Scientist: The target is a ribosomal protein/NADH dehydrogenase domain-containing protein from Zygosaccharomyces, possibly just one domain. The site spans helices, a strand and the C-terminal tail, and the binder is an 82-residue minibinder.

Target: MPSIPKQLNFLNRISFNTPKAHIRLDPSRYSGLKLVFQYENHNGQMGARKFWNQYLPTMKFYNPDLQMDVIRIRNSNLKDDTTPCYLQALDKEGKVIDTLQMKNKHSDTIMDEFNQLFQREQIPEDQLIQLKRN

Starting binder: MDIEELERKADILERFASSSRVPISALIGAFHDLARAFIDLLTSSYGRPGSSRSRAYNRAFRRFRRLVRAVARRREREQRRR

Colleague: All structures and changes in binding here are computed from modelled interfaces, not measured.

Scientist: Swaps are always in the binder. What about p.Asn58Gly with p.Arg65Ser? Asn58 hydrogen-bonds to target Lys60 and Gln67; Arg65 rests on target Phe61 and Pro64, near the like-charged Arg24.

Colleague: The variant ranks worse, with no reliable placement. Lost hydrogen bonds and a helix-loosening glycine may outweigh any relief from repulsion.

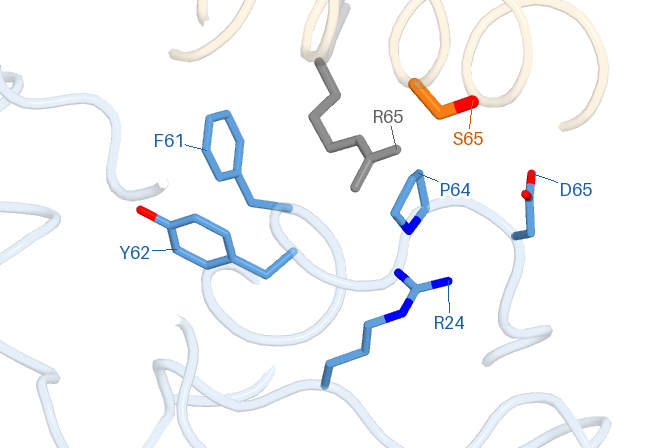
The p.Arg65Ser site with target Arg24, Phe61 and Pro64; old side chains are gray, new ones orange and target residues blue. Dashes in these pictures mark polar contacts in a single prediction; the text follows the consensus of the predictions, so the two can differ.

Scientist: And p.Leu42Lys, p.Asn58Ser and p.Ala72Gly? Leu42 meets target Pro57 and bonds through backbone to Trp52, Asn58 has its hydrogen bonds, and Ala72 grazes the target's tail.

Colleague: Predicted affinity decreases, and the pose is uncertain. Lysine may put charge on a nonpolar patch, while serine may fall short of Asn58's partners.

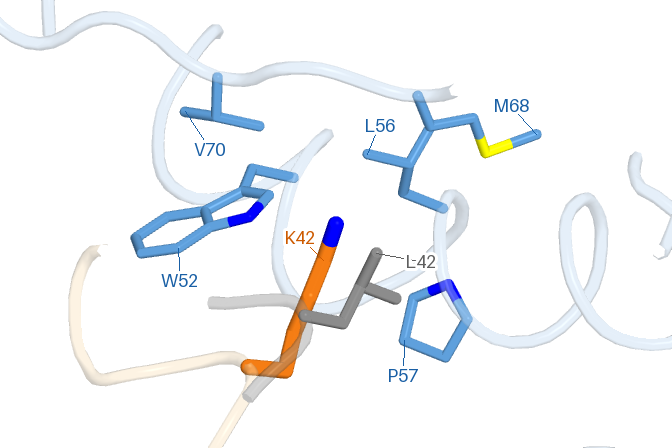
The p.Leu42Lys site with target Trp52, Leu56 and Pro57.

Scientist: How about p.Ala35Leu with p.Tyr46Lys? Ala35 brushes target Phe10, Leu11 and Ile14; Tyr46 hydrogen-bonds to target Gln67.

Colleague: That is predicted to bind worse, without a trustworthy pose. Leucine could crowd the target helix, or tyrosine's bond could be missed.

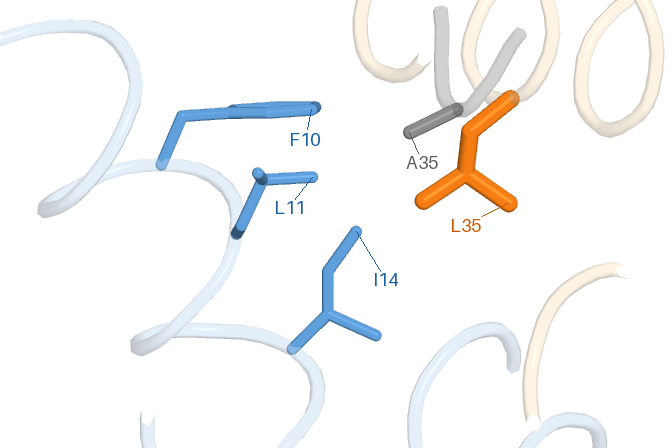
The p.Ala35Leu site with target Phe10, Leu11 and Ile14.

Scientist: Take p.Ser44Tyr and p.Ser45Tyr. Ser44 skims target Trp52, and Ser45 hydrogen-bonds to the backbone of target Val70.

Colleague: It probably ranks worse. The placement is unclear, but adjacent rings may be too bulky where the helix ends.

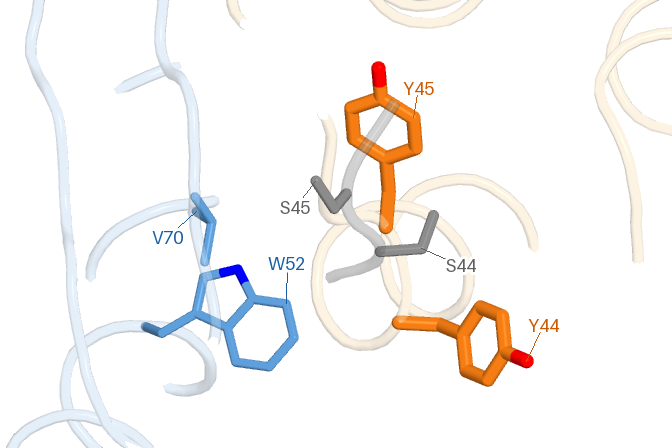
The p.Ser44Tyr and p.Ser45Tyr sites with target Trp52 and Val70.

Scientist: What of p.Leu42Phe with p.Arg62Tyr? Leu42 lies by target Trp52 and Pro57; Arg62 touches target Pro64 and forms a salt bridge with Asp65.

Colleague: The modelled interaction gets weaker, with no dependable pose. Tyrosine cannot form that salt bridge, a plausible cause.

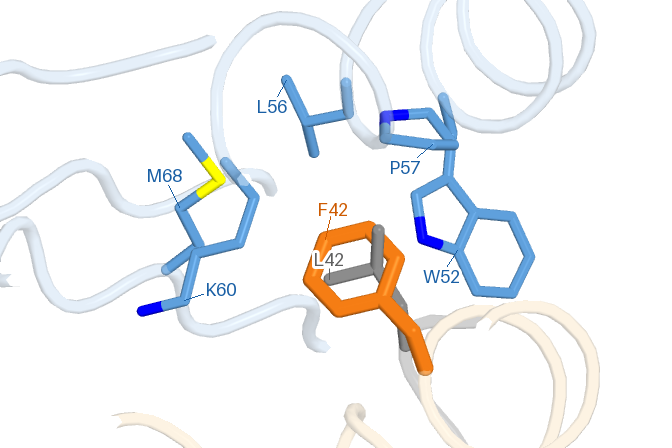
The p.Leu42Phe site with target Trp52, Leu56, Pro57 and Lys60.

Scientist: Consider p.Arg65Leu, p.Ala72Lys and p.Arg75His. Arg65 covers target Phe61 and Pro64, Ala72 hardly reaches the tail, and Arg75 bonds to the backbone of target Lys132 and Arg133.

Colleague: Together they are predicted to be neutral. Leu65 keeps the packing, Lys72 meets target Ile129 and Leu131, and His75 meets target Leu8 and Leu131 while still bonding to Lys132. Binder Arg62 leaves target Pro64, so gains and losses may cancel.

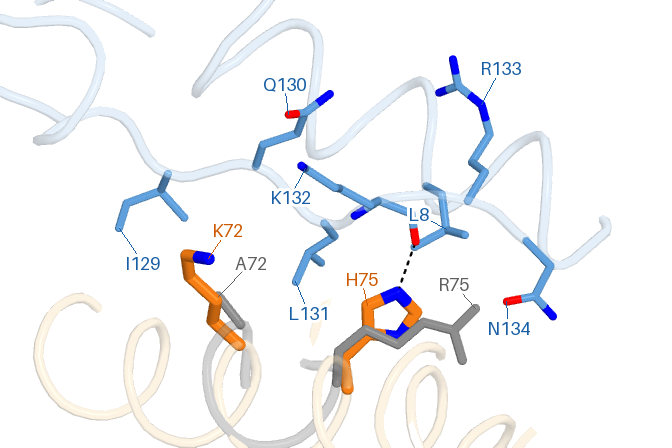
The p.Arg75His and p.Ala72Lys sites with target Leu8, Ile129, Leu131 and Lys132.

Scientist: And p.Arg65Leu with p.Tyr46Val, replacing the arginine over target Phe61 and the tyrosine bonded to target Gln67?

Colleague: This ranks worse and has no clear pose. Leu65 was tolerated in other company, so suspicion falls on valine, which lacks tyrosine's reach and hydroxyl.

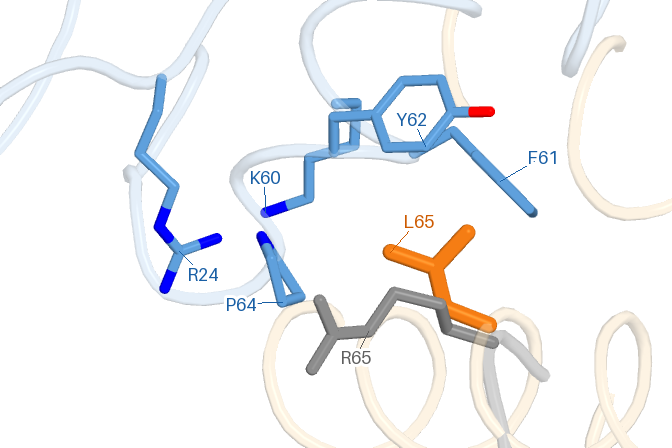
The p.Arg65Leu site, laid onto the earlier design's pose, with target Arg24, Phe61 and Pro64.

Scientist: What about p.Arg36Glu, p.Asn58Tyr and p.Phe61Leu? Arg36 leans on target Phe10, Asn58 bonds to target Lys60 and Gln67, and binder Phe61 contacts target Lys60, Phe61 and Pro64.

Colleague: The set is predicted to be deleterious, and its placement is unreliable. Each variant replacing Asn58 has lost ground, suggesting its compact amide matters, though it never changes alone.

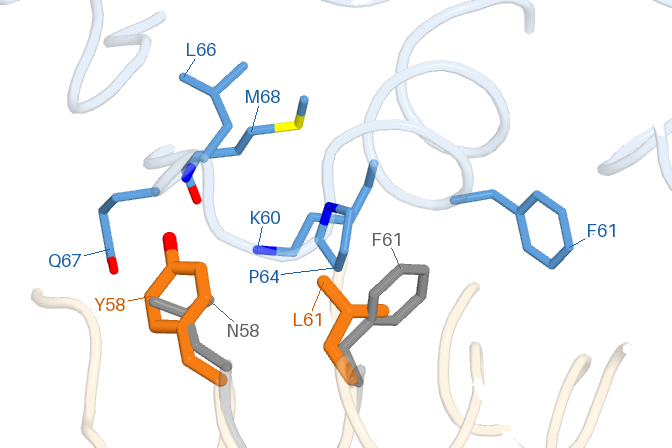
The p.Asn58Tyr and p.Phe61Leu sites, laid onto the earlier design's pose, with target Lys60, Phe61, Pro64 and Gln67.

Scientist: Now p.Ile39Trp with p.Tyr57Met? Ile39 sits against target Ile14 and Pro57; Tyr57 only grazes target Lys60.

Colleague: Predicted affinity increases, making this the running best. Trp39 keeps those partners and adds target Phe10 and Asn53, while Met57 makes no lasting contact. The broad indole probably bridges the two target helices better. Binder Phe38 and Tyr46 also engage target Lys60.

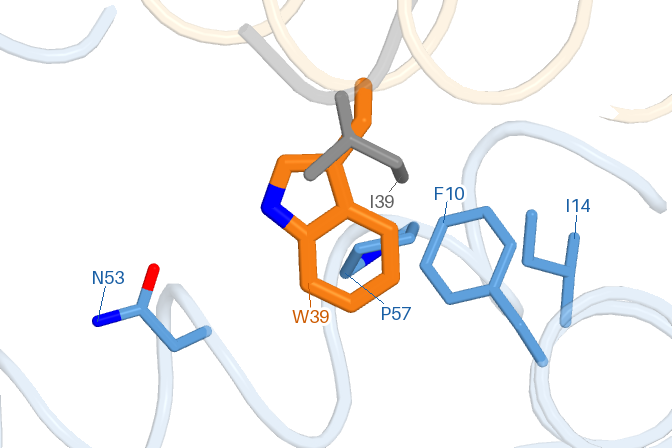
The p.Ile39Trp site with target Phe10, Ile14, Asn53 and Pro57.

Scientist: On that background, p.Arg75Gln and p.Arg82Trp? Arg75 bonds to target Lys132's backbone; Arg82 has no stable partner.

Colleague: The variant is predicted to bind worse. Gln75 keeps the bond and touches target Leu131, Trp82 stays unengaged, and binder Ile28 loses target Gln7. These contacts don't clearly explain the drop.

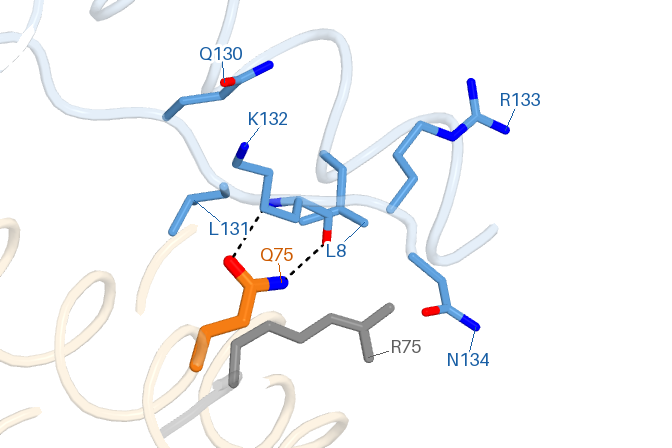
The p.Arg75Gln site with target Leu131, Lys132 and Arg133.

Scientist: How do p.Phe61Met, p.Val68Met and p.Gln79Asn fare? Binder Phe61 now touches target Lys60, Val68 meets target Phe61 and Ile129, and Gln79 meets target Asn134.

Colleague: The modelled interaction gets stronger, and all three carry forward. Met61 adds target Phe61 and Pro64, binder Met68 adds target Leu11, Ser15 and Leu131, and Asn79 only skims the tail. Flexible methionines plausibly fit this uneven, largely nonpolar surface better.

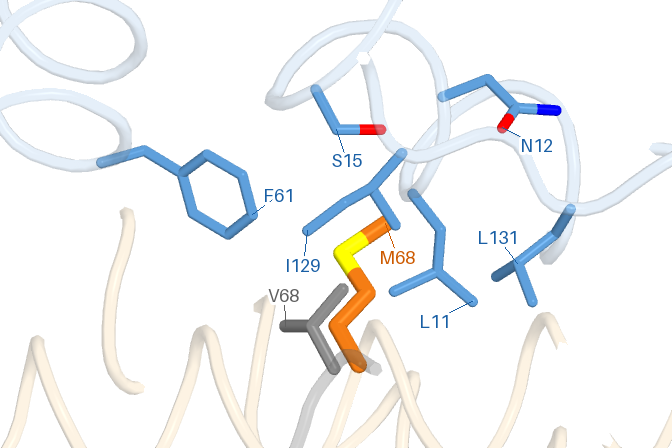
The p.Val68Met site with target Leu11, Ser15, Phe61, Ile129 and Leu131.

Scientist: Then p.His32Arg, p.Ser54Leu and p.Met61Glu? His32 lies against target Pro2, Gln7 and Phe10, Ser54 bonds to target Gln67, and Met61 covers target Lys60, Phe61 and Pro64.

Colleague: It ranks far worse, with no credible pose. Charges enter largely nonpolar patches and serine's hydroxyl disappears; any of these could contribute.

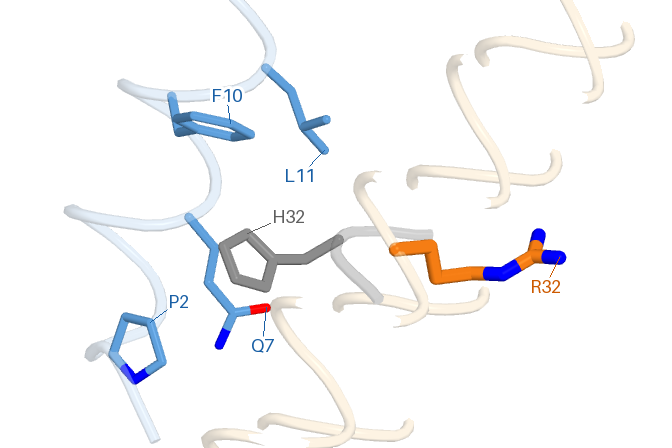
The p.His32Arg site with target Pro2, Gln7 and Phe10.

Scientist: What about p.His32Tyr, p.Leu42Phe and p.Arg75Leu? His32 has those same partners, Leu42 meets target Trp52, Pro57 and Lys60, and Arg75 bonds to target Lys132 and Asn134.

Colleague: This is predicted to bind far better and becomes the running best. Tyr32 adds target Met1, and Phe42 spreads across target Leu56, Pro57, Lys60 and Met68. Leu75 settles on target Leu131, while binder Asn79 takes over the Lys132 backbone bond. Broader hydrophobic coverage is the likely reason. Phe42's earlier setback may reflect its companion swap or background.

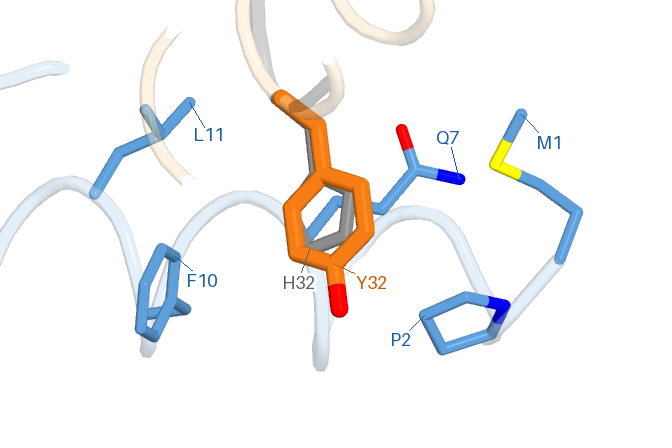
The p.His32Tyr site with target Met1, Pro2, Gln7 and Phe10.

Scientist: And p.Phe31Ala with p.Thr43Phe? Phe31 contacts target Leu11 and Leu131; Thr43 lightly touches target Trp52, Asn53 and Pro57.

Colleague: The pair is predicted to be beneficial, so both stay. Phe43 now rests against those neighbors, while Ala31 retains only target Leu11. The new ring probably covers surface that threonine left open, though alanine's share is unknown.

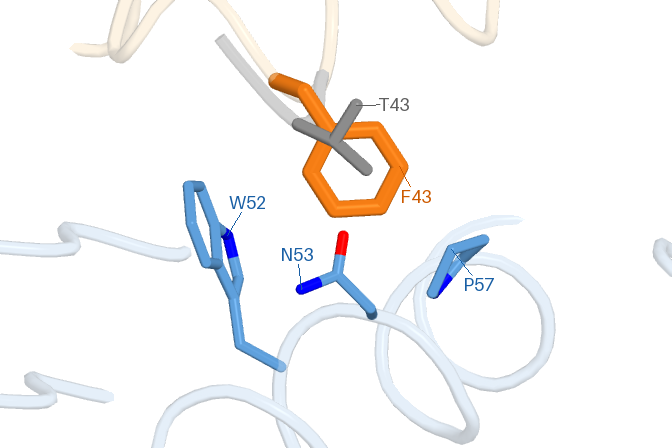
The p.Thr43Phe site with target Trp52, Asn53 and Pro57.

Scientist: Take p.Tyr32Phe, p.Phe42Ser and p.Arg69Ser. Tyr32 covers the target's N-terminal stretch, Phe42 the patch around target Pro57, and Arg69 touches target Ile129 and bonds to Gln127's backbone.

Colleague: Predicted affinity is about unchanged. Phe32 keeps tyrosine's partners, suggesting the hydroxyl is dispensable. Ser42 touches just target Trp52, and Ser69 keeps only target Ile129. Binder Phe43 reaches target Lys60, perhaps compensating, so a ring at 42 looks optional here.

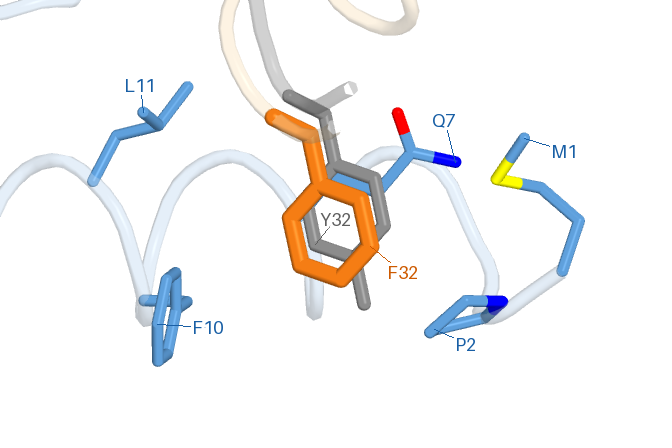
The p.Tyr32Phe site with target Met1, Pro2, Gln7 and Phe10.

Scientist: What of p.Gly29Ser and p.Gly47Ser? Gly29 grazes target Gln7; Gly47 has no regular partner.

Colleague: It ranks about level with the running best. Ser29 hydrogen-bonds to target Gln7 and Ser47 to target Gln67, but binder Phe38 and Phe42 lose target Pro57, possibly offsetting that.

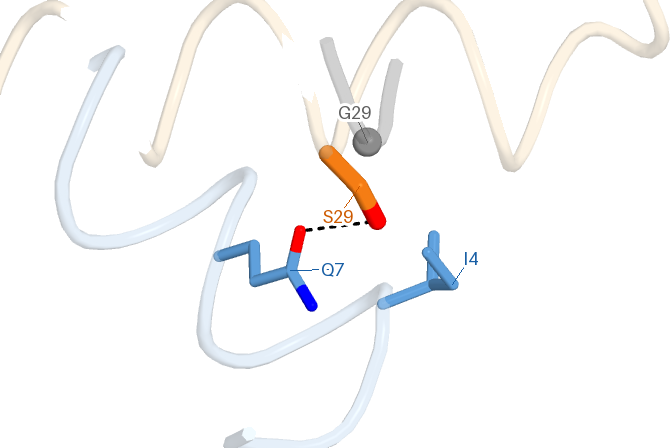
The p.Gly29Ser site in this variant, with target Ile4 and Gln7.

Scientist: And p.Gly29Ser, again beside target Gln7, with p.Glu78Trp, where glutamate has no steady partner?

Colleague: The modelled interaction holds roughly steady. Ser29 bonds to target Gln7 again, and Trp78 meets target Arg133 as binder Ile24 loses it. Such peripheral contacts may be worth little.

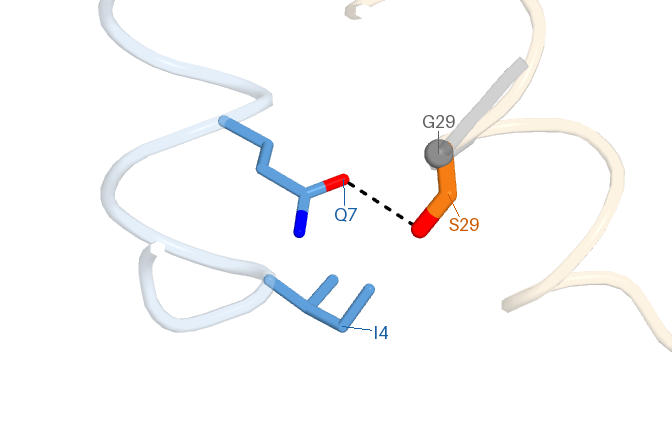
The p.Gly29Ser site with target Ile4 and Gln7.

Scientist: How about p.Gly47Ser with p.Ser54Arg? Gly47 is unengaged, and Ser54 hydrogen-bonds to target Gln67.

Colleague: They are predicted to be neutral. Ser47 finds no partner this time, and Arg54 lies against target Gln67 without the bond, which therefore seems replaceable.

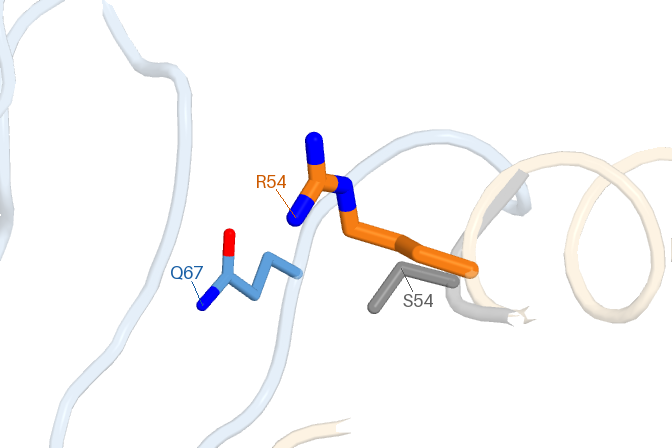
The p.Ser54Arg site with target Gln67.

Scientist: Which design comes out best overall?

Colleague: The one carrying p.Phe31Ala, p.His32Tyr, p.Ile39Trp, p.Leu42Phe, p.Thr43Phe, p.Tyr57Met, p.Phe61Met, p.Val68Met, p.Arg75Leu and p.Gln79Asn. It ranks far better than the start, with a confidently predicted interface.

Its sequence: MDIEELERKADILERFASSSRVPISALIGAAYDLARAFWDLFFSSYGRPGSSRSRAMNRAMRRFRRLMRAVARRLERENRRR

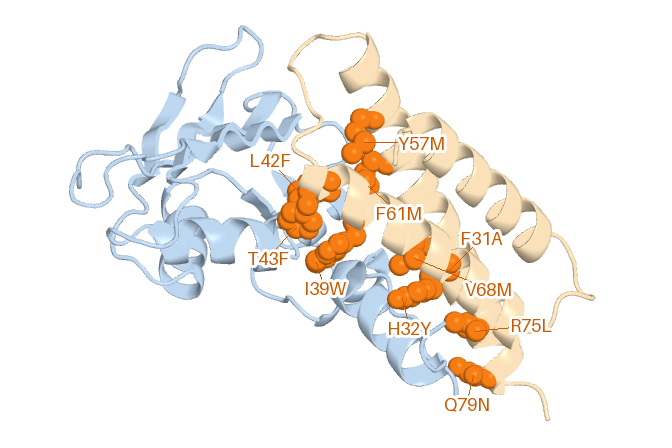
The whole final complex, target pale blue and binder pale orange, with side chains that differ from the start as orange spheres.

Scientist: So what does this target want from a binder?

Colleague: The predictions favor broad hydrophobic coverage from two helices, though swaps came in groups, so individual credit is inferred. On one helix, that means aromatics at binder 32, 39 and 43, over target Phe10, Ile14, Trp52 and Pro57, with a ring at 42 optional. On the other, it means methionines at 61 and 68, around target Pro64 and Phe61, and leucine at 75 against target Leu131.

They also favor keeping binder Tyr46, Asn58 near target Lys60, and Arg62 paired with target Asp65. Extra peripheral hydrogen bonds bring little predicted gain. The things to avoid, going by the variants that rank worse, are charged swaps at binder 32, 42 and 61, and probably added bulk at 35, 44 and 45.